Side-chain replacements in a minibinder against RNA polymerase subunit H

The target was DNA-directed RNA polymerase subunit H from the DPANN group.

Target sequence: MVKKQIQIQDHVLLLKHKKLDDKALEGLLNKYNISPKQLPKVYKKDPALREIEDVKAGDIIEIERDSPTANKTKFYRVVVDG

Starting binder sequence: SNSPDDDAKNAAYYRILNSGAKEEAEQKGVDIDEAVEVVKQMIVNATGFPPPLIEPEVRFIVELYVELQ

Structure prediction before any mutation:
């Protein structure tokens, strides 16, 4: 079965997700000189966030993975109401 | 809040991520870095999202498609 379409969300779900605290959030925004609107969005009720307490719109979620070609990598999403 | 422009950019991000990564992984084979750069540039052109922040997710899905081959 070599031509199967990947459902990326099934794979992202298995990665480590955490909510950034205020200090880490400020550090991220300052490091890249960005605002949260420049991040891809995730809905508050997304199953990947089910174990994170008190998730609200505006929170930044950090997702971490081990990459075969780039070692540990992190990407980010901003929580929005759906 | 979700302005129409912000919604359009977000939709473009996921559309390109899901469709473009499959196509580039198939065309580039195991040349993962080249596929990542093409998909990343497509997303930047459509959204203006910062390249260093989107590259890890682009790499993730490209690597998944290469692994499936």
């Amino acid at each position: 079965m070599v031509k199967k379409q990947i459902q990326i969300q099934d794979h992202v779900l298995l990665l480590k997700h955490k909510k950034l605290d205020d200090k880490a959030l400020e550090g991220l925004l300052n490091k890249y000189n960005i605002s949260p609107k420049q991040l891809p969005k995730v809905y508050k009720k997304d199953p990947a966030l089910r174990e994170i307490e008190d998730v609200k719109a505006g929170d930044i979620i950090e997702i971490e993975r081990d990459s075969p070609t780039a070692n540990k990598t992190k990407f980010y999403r901003v929580v929005v109401d759906g | 809040s979700n302005s129409p422009d912000d919604d359009a950019k977000n939709a473009a991000y996921y559309r390109i991520l899901n469709s473009g990564a499959k196509e580039e992984a198939e065309q580039k084979g195991v040349d993962i870095d080249e596929a990542v750069e093409v998909v990343k540039q497509m997303i930047v052109n459509a959204t203006g999202f910062p390249p260093p922040l989107i590259e890890p997710e682009v790499r993730f899905i490209v690597e998944l498609y290469v692994e499936l081959q």

Nothing was tested at the bench; all structures and effects on binding were a model's predictions.

1. The first design made the replacements F49M+F60K+L68Y in the starting binder. Loop residue F49 had rested on target Q38, L39 and P40. In helix 3, F60 had covered target I8, H11, V12, L15 and R65, and L68 had touched target I6. The design ranked far worse and could not be placed reliably on the target. A charged lysine probably suited the largely nonpolar patch beside target R65 poorly, though the other replacements may have contributed.

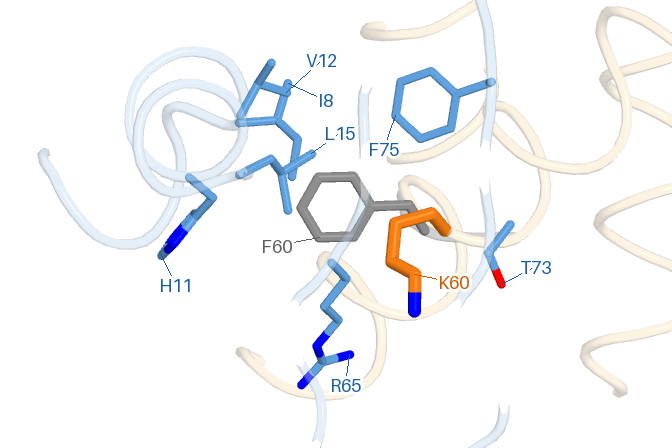
Binder F60K is shown with target I8, H11, V12, L15 and R65, with the old side chain gray, the new one orange and target residues blue. These views use one predicted model apiece and draw its polar contacts as dashes; the text goes by what most predictions agree on, which may be fewer bonds.

2. E57L+E63Q replaced two glutamates in binder helix 3. E57 had lain against target F75 and formed a salt bridge with R77, while E63 had paired with target R65 and hydrogen-bonded to S67 and T69. This was predicted to impair binding severely. No dependable complex emerged, plausibly because both target arginines had lost their negative partners.

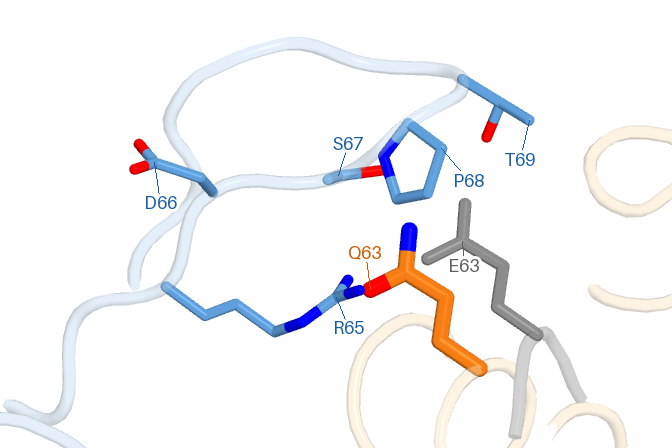
Binder E63Q is overlaid on the earlier pose beside target R65, S67, P68 and T69.

3. In P52Y+F60L, binder P52 had touched target Y32, and F60 had occupied the patch around target V12. The design ranked about the same and was not kept. Y52 retained the contact with target Y32 and added a hydrogen bond to its backbone, while L60 lay against target R65 and F75. A smaller hydrophobic residue thus seemed tolerable at position 60, although Y52 may have offset a cost.

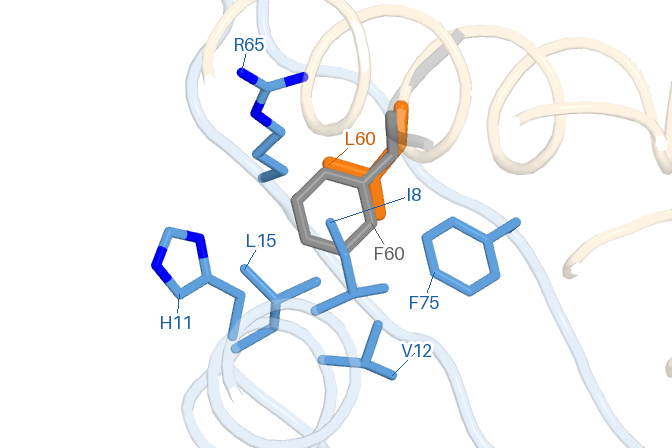
Binder F60L appears among target I8, H11, V12, L15, R65 and F75.

4. N10H+Y13L+Y14F altered binder helix 1. N10 and Y14 had hydrogen-bonded to the backbone of target K41, both tyrosines had touched target P40, and Y14 had also bonded to target R77. The result was inferior by the score. H10 and L13 preserved their predecessors' contacts, but F14 only grazed target R77. The missing hydroxyl at position 14 was the likeliest cause, since a phenylalanine side chain cannot supply those hydrogen bonds.

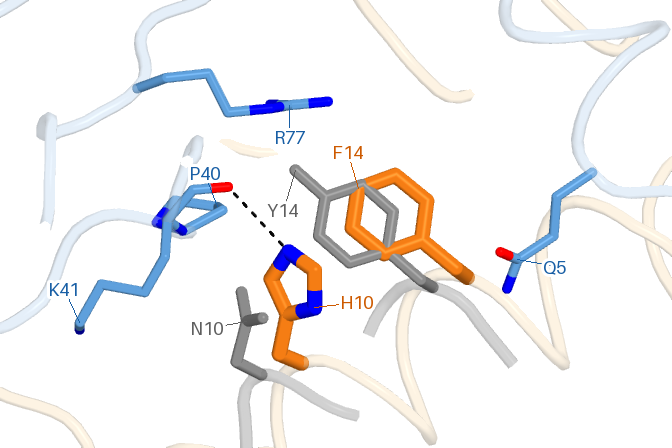
Binder Y14F and N10H are drawn with target Q5, P40, K41 and R77.

5. E57M+F60G changed the binder's partner for target R77 together with the ring that covered target V12 and L15. The pair was predicted to be very harmful, and the model found no convincing placement. Methionine cannot form a salt bridge, and glycine both removes the side chain and tends to destabilize a helix; either replacement could have been responsible.

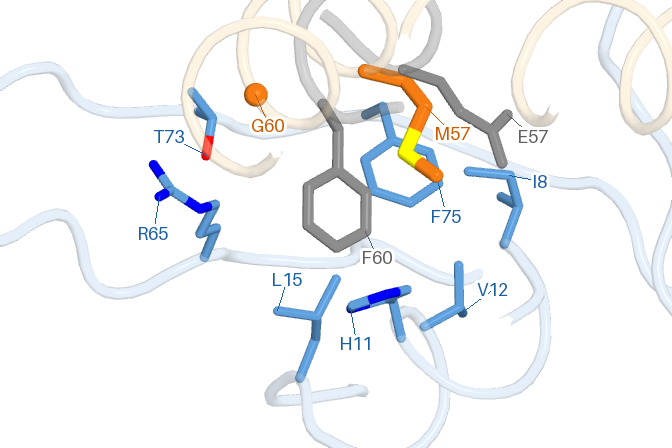
Binder F60G and E57M are shown near target I8, V12, L15, R65 and F75.

6. G48Y+E57M+L64T involved binder loop residue G48, which had brushed target Q38, along with E57, paired with target R77, and L64, which had touched target I6 and H11. This design ranked far below the starting binder and gave no trustworthy contacts. Every design lacking E57 had now fared badly, suggesting that its charge mattered, although it had never been replaced alone.

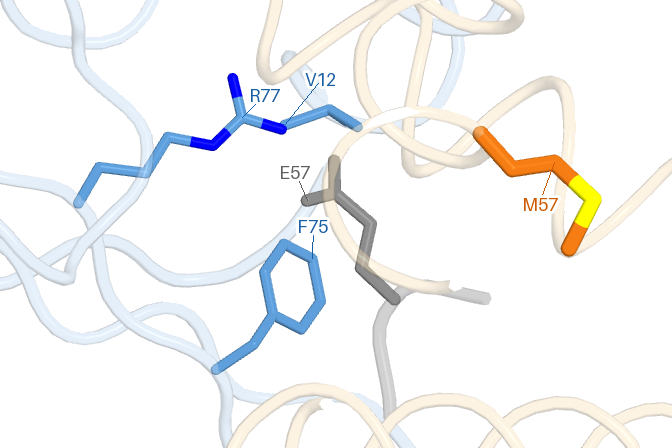
Binder E57M is superimposed on the earlier pose with target V12, F75 and R77.

7. Before N18L+R59L+F60A, binder N18 had lightly touched target Q5 and I8, R59 had hydrogen-bonded to target T69, and F60 had filled the patch around target V12. Binding was predicted to be greatly impaired, with no reliable arrangement of the chains. Alanine may have been too small for a site where leucine had been tolerated, but the loss of the R59 bond was another candidate.

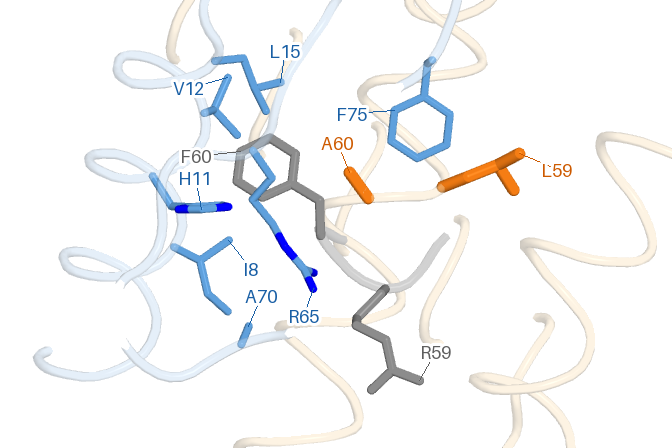
Binder F60A and R59L appear with target I8, V12, L15, R65, A70 and F75.

8. Y13F+L53I changed a helix 1 residue lying on target P40 and a helix 3 residue nestled against target Y32, I34 and Y76. The design ranked better and became the working design. The binder shifted: F13 touched target R77 as well as P40, and I53 met target Y32, I34 and L39. Binder F60 gained contact with target F75, while binder D6 lost its salt bridge to target K37. Isoleucine branches closer to the backbone than leucine and may have fitted this hydrophobic surface better, though neither replacement was isolated.

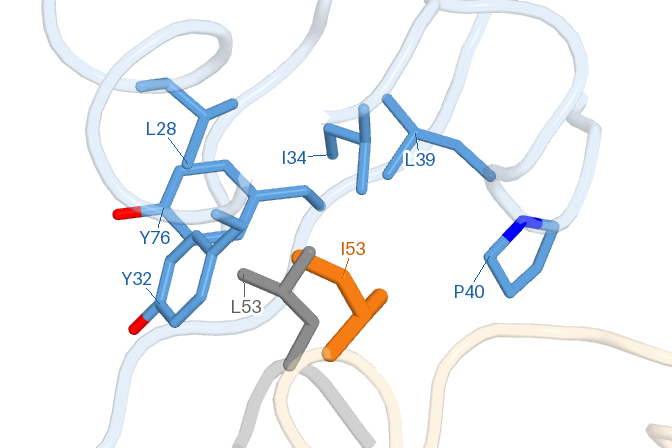
Binder L53I is drawn among target Y32, I34, L39 and Y76.

9. K22R+E24K lay in binder helix 1, where K22 had only skimmed target Q5 and E24 had made no consistent target contact. The design was far inferior by the score, and its position on the target was uncertain. The earlier contacts did not explain this, though reversing the charge at position 24 might have disturbed the binder itself.

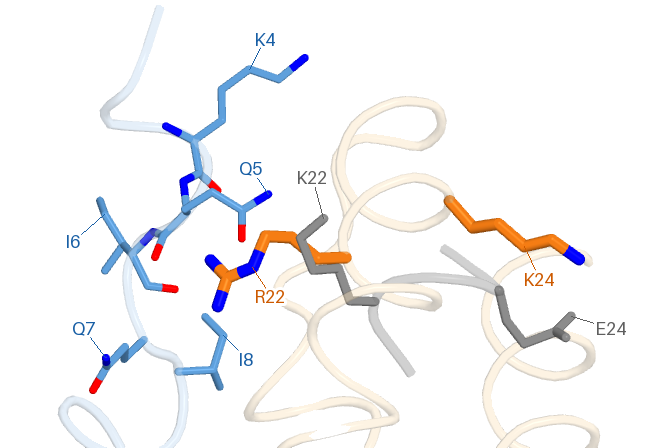
Binder K22R and E24K are overlaid on the earlier pose near target K4, Q5, I6, Q7 and I8.

10. For N18E+F49Y+I53L, binder N18 had been touching target Q9, F49 target Q38, L39 and P40, and I53 target Y32, I34 and L39. The combination was predicted to be harmful. E18 moved to target I8, Y49 kept the same partners, and L53 added target Y76, while binder F13 lost target R77. The return to leucine may have undone part of the earlier gain, even though it touched more of the target.

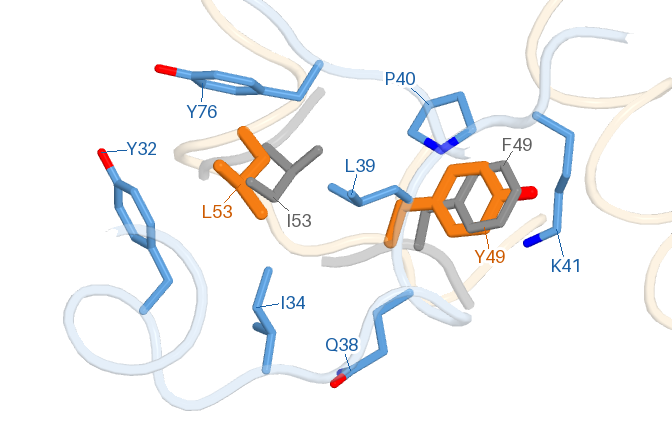
Binder I53L and F49Y are shown with target Y32, I34, Q38, L39, P40 and Y76.

11. N2S+N18E+L64I replaced binder residues that had contacted target V80, Q9 and I8, respectively. The set was predicted to be harmless but offered no clear gain, so the working design stayed. S2 grazed target K41, E18 touched target I8, and I64 lay against target H11. This tolerance made N18E a less likely explanation for the decline in design 10.

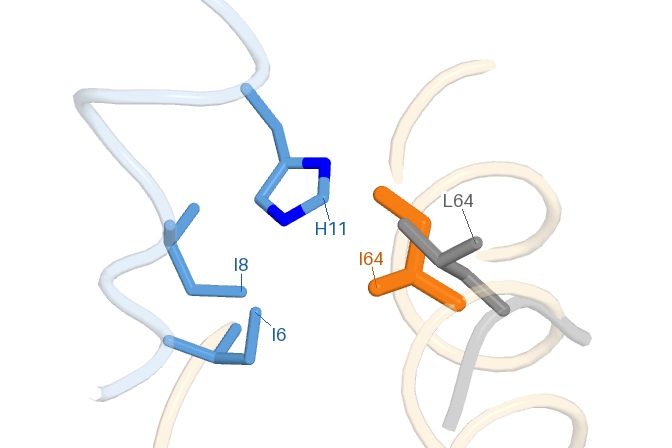
Binder L64I appears beside target I6, I8 and H11.

12. F60Y+I61A changed neighbors in binder helix 3. In the working design, F60 had touched target L15, R65 and F75, and I61 had touched target I8. The pair was predicted to improve binding and was carried forward. Y60 kept the ring's contacts and added target I8, H11 and V12, while A61 still reached I8, now joined by binder L17. The smaller neighbor may have let the aromatic ring settle across the whole patch, but the two effects could not be separated.

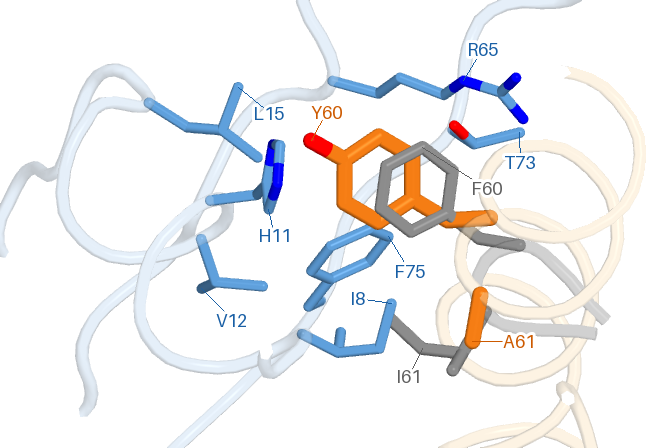
Binder F60Y and I61A are drawn with target I8, H11, V12, L15, R65 and F75.

13. In S3Q+Y14G, binder S3 had had no stable partner, whereas Y14 had touched target Q9 and hydrogen-bonded to target R77. The design ranked worse. Neither new residue held a lasting contact with the target. Loss of the tyrosine's interactions was the probable cause, perhaps compounded by glycine loosening helix 1.

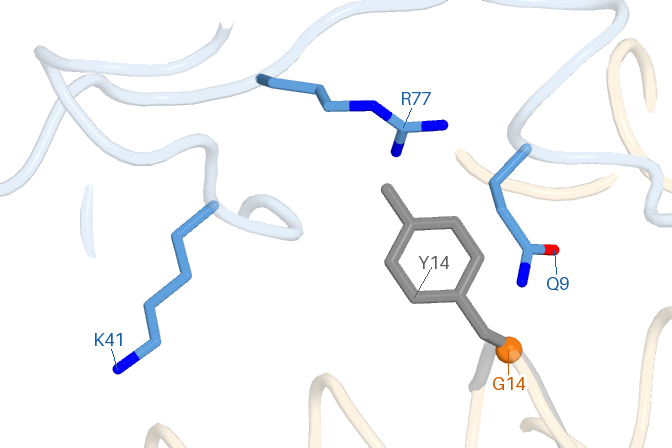
Binder Y14G is shown beside target Q9, K41 and R77.

14. N18Y+I53L came next. Binder N18 had by now been touching target Q7 and I8 and hydrogen-bonding to Q9 and the I8 backbone; I53 had rested on target Y32, I34 and L39. The design ranked far worse. Y18 touched target I8 and Q9 without those bonds, L53 did not reach target L39, and binder Y65 lost its bond to the backbone of target I6. A bulky ring at position 18 may have compounded a poorer fit at 53.

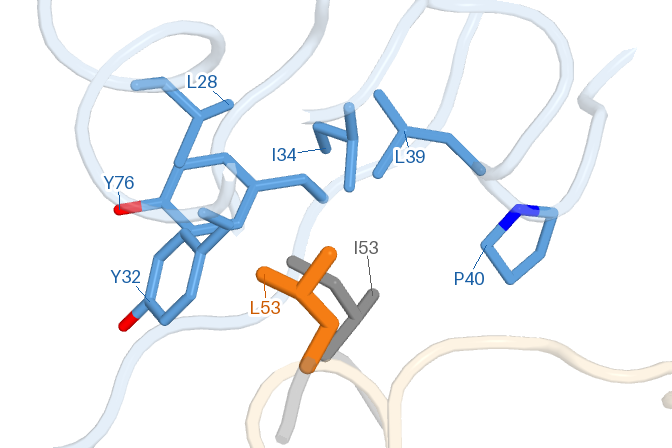
Binder I53L appears among target Y32, I34, L39 and Y76.

15. N18G+K22R+L68A replaced the binder asparagine bonded to target I8 and Q9, a lysine then without a regular partner, and a leucine touching target I6. Superior by the score, this became the working design. G18 only brushed target I8, and A68 still touched target I6. R22 lay against target Q5 and hydrogen-bonded to the I6 backbone, while binder Y65 lost its own bond there. Removing the side chain at 18 may have helped the long arginine reach this loop. The result also pointed toward E24K as the trouble in design 9, though the backgrounds differed.

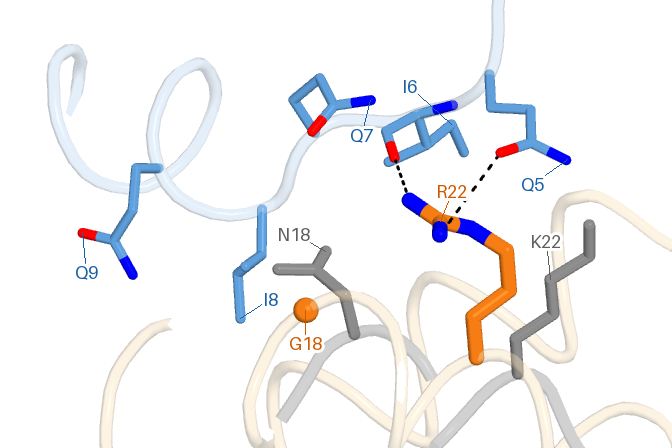
Binder N18G and K22R are drawn along target Q5, I6, Q7, I8 and Q9.

16. Before Y14W+L64V, binder Y14 had touched target Q9 and hydrogen-bonded to R77 and the K41 backbone, and L64 had leaned on target H11. The replacements were predicted to impair binding. W14 spread over target I8, Q9, V12 and R77 but made neither hydrogen bond. V64 kept target H11, and binder Y60 lost target V12. A larger ring apparently could not stand in for the tyrosine hydroxyl, although valine's low helix propensity may also have mattered.

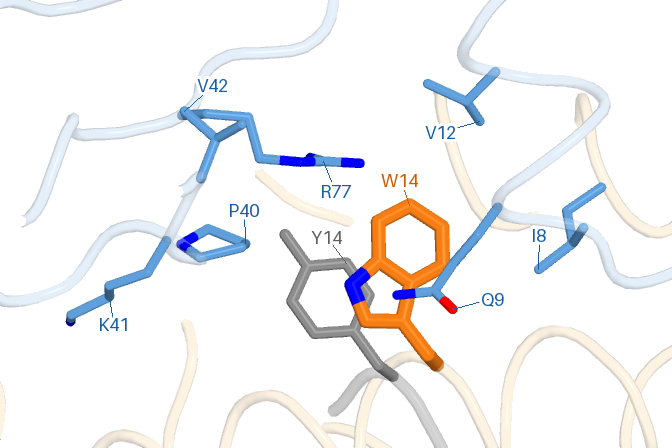
Binder Y14W is shown with target I8, Q9, V12, K41 and R77.

17. I53L+Y65P altered binder helix 3, where I53 had met target Y32, I34 and L39 and Y65 had touched target I6. The design ranked far below the working design, and no credible complex was obtained. Proline lacks the backbone amide hydrogen that a helix uses, so it probably distorted this one, on top of any cost from leucine.

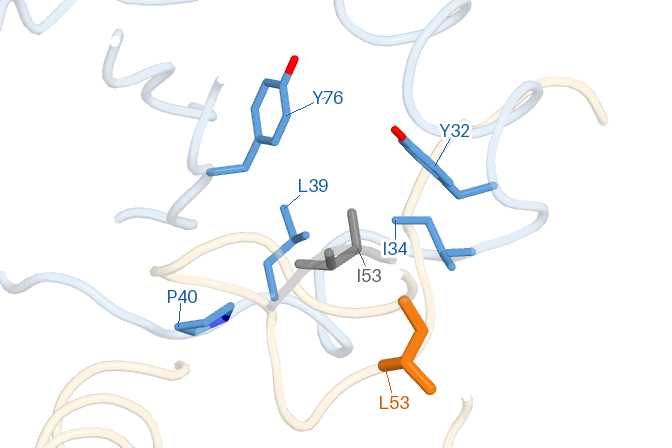
Binder I53L is superimposed on the earlier pose with target Y32, I34, L39, P40 and Y76.

18. R22L+P50S+Y60F replaced the binder arginine that reached target Q5 and I6, a loop proline resting on target I34 and Q38, and the tyrosine covering the patch around target V12. Together they were predicted to be very harmful, leaving the binder's placement unresolved. Because phenylalanine had served at position 60 earlier, losing the arginine's hydrogen bond or the proline's rigidity seemed the likelier cause.

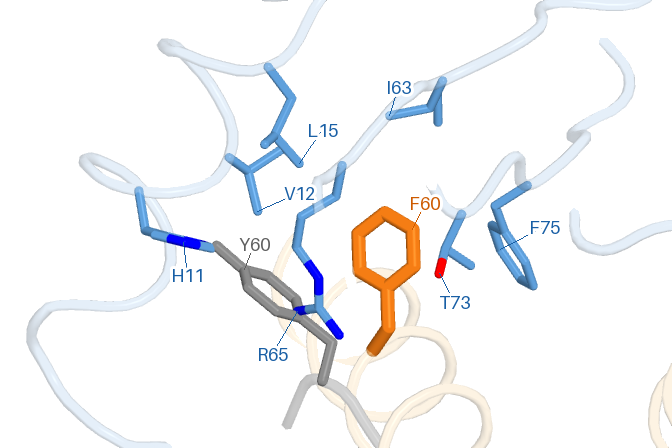
Binder Y60F appears among target H11, V12, L15, R65 and F75.

Design 15 was the best overall and ranked far better than the start. It carried Y13F+N18G+K22R+L53I+F60Y+I61A+L68A, and its interface was predicted with confidence.

Final binder sequence: SNSPDDDAKNAAFYRILGSGAREEAEQKGVDIDEAVEVVKQMIVNATGFPPPIIEPEVRYAVELYVEAQ

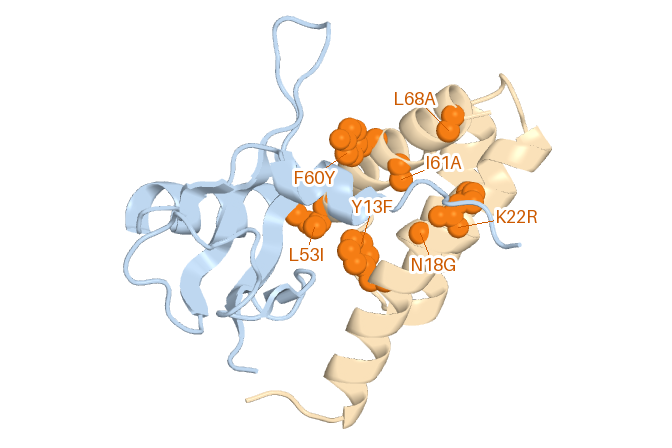
The whole final complex is shown with the target pale blue, the binder pale orange and side chains that differ from the start as orange spheres.

The predictions favored hydrophobic cover on two target surfaces. The patch formed by target I8, H11, V12, L15, R65 and F75 took a large, uncharged side chain at binder position 60, with tyrosine beside A61 ranking best. The surface from target Y32 to P40 took binder F13, F49, P50, P52 and I53, and designs with isoleucine at 53 outranked their leucine counterparts.

They also favored specific polar partners: binder Y14 for target R77 and the K41 backbone, binder E57 and E63 for target R77 and R65, and binder R22, introduced with G18 and A68, for the backbone of target I6. They disfavored designs with lysine or a tiny residue at binder position 60, neutral replacements for those glutamates, phenylalanine, glycine or tryptophan at 14, a charge reversal at 24, or proline at 65. Because replacements always came in groups, each single-position preference remained an inference.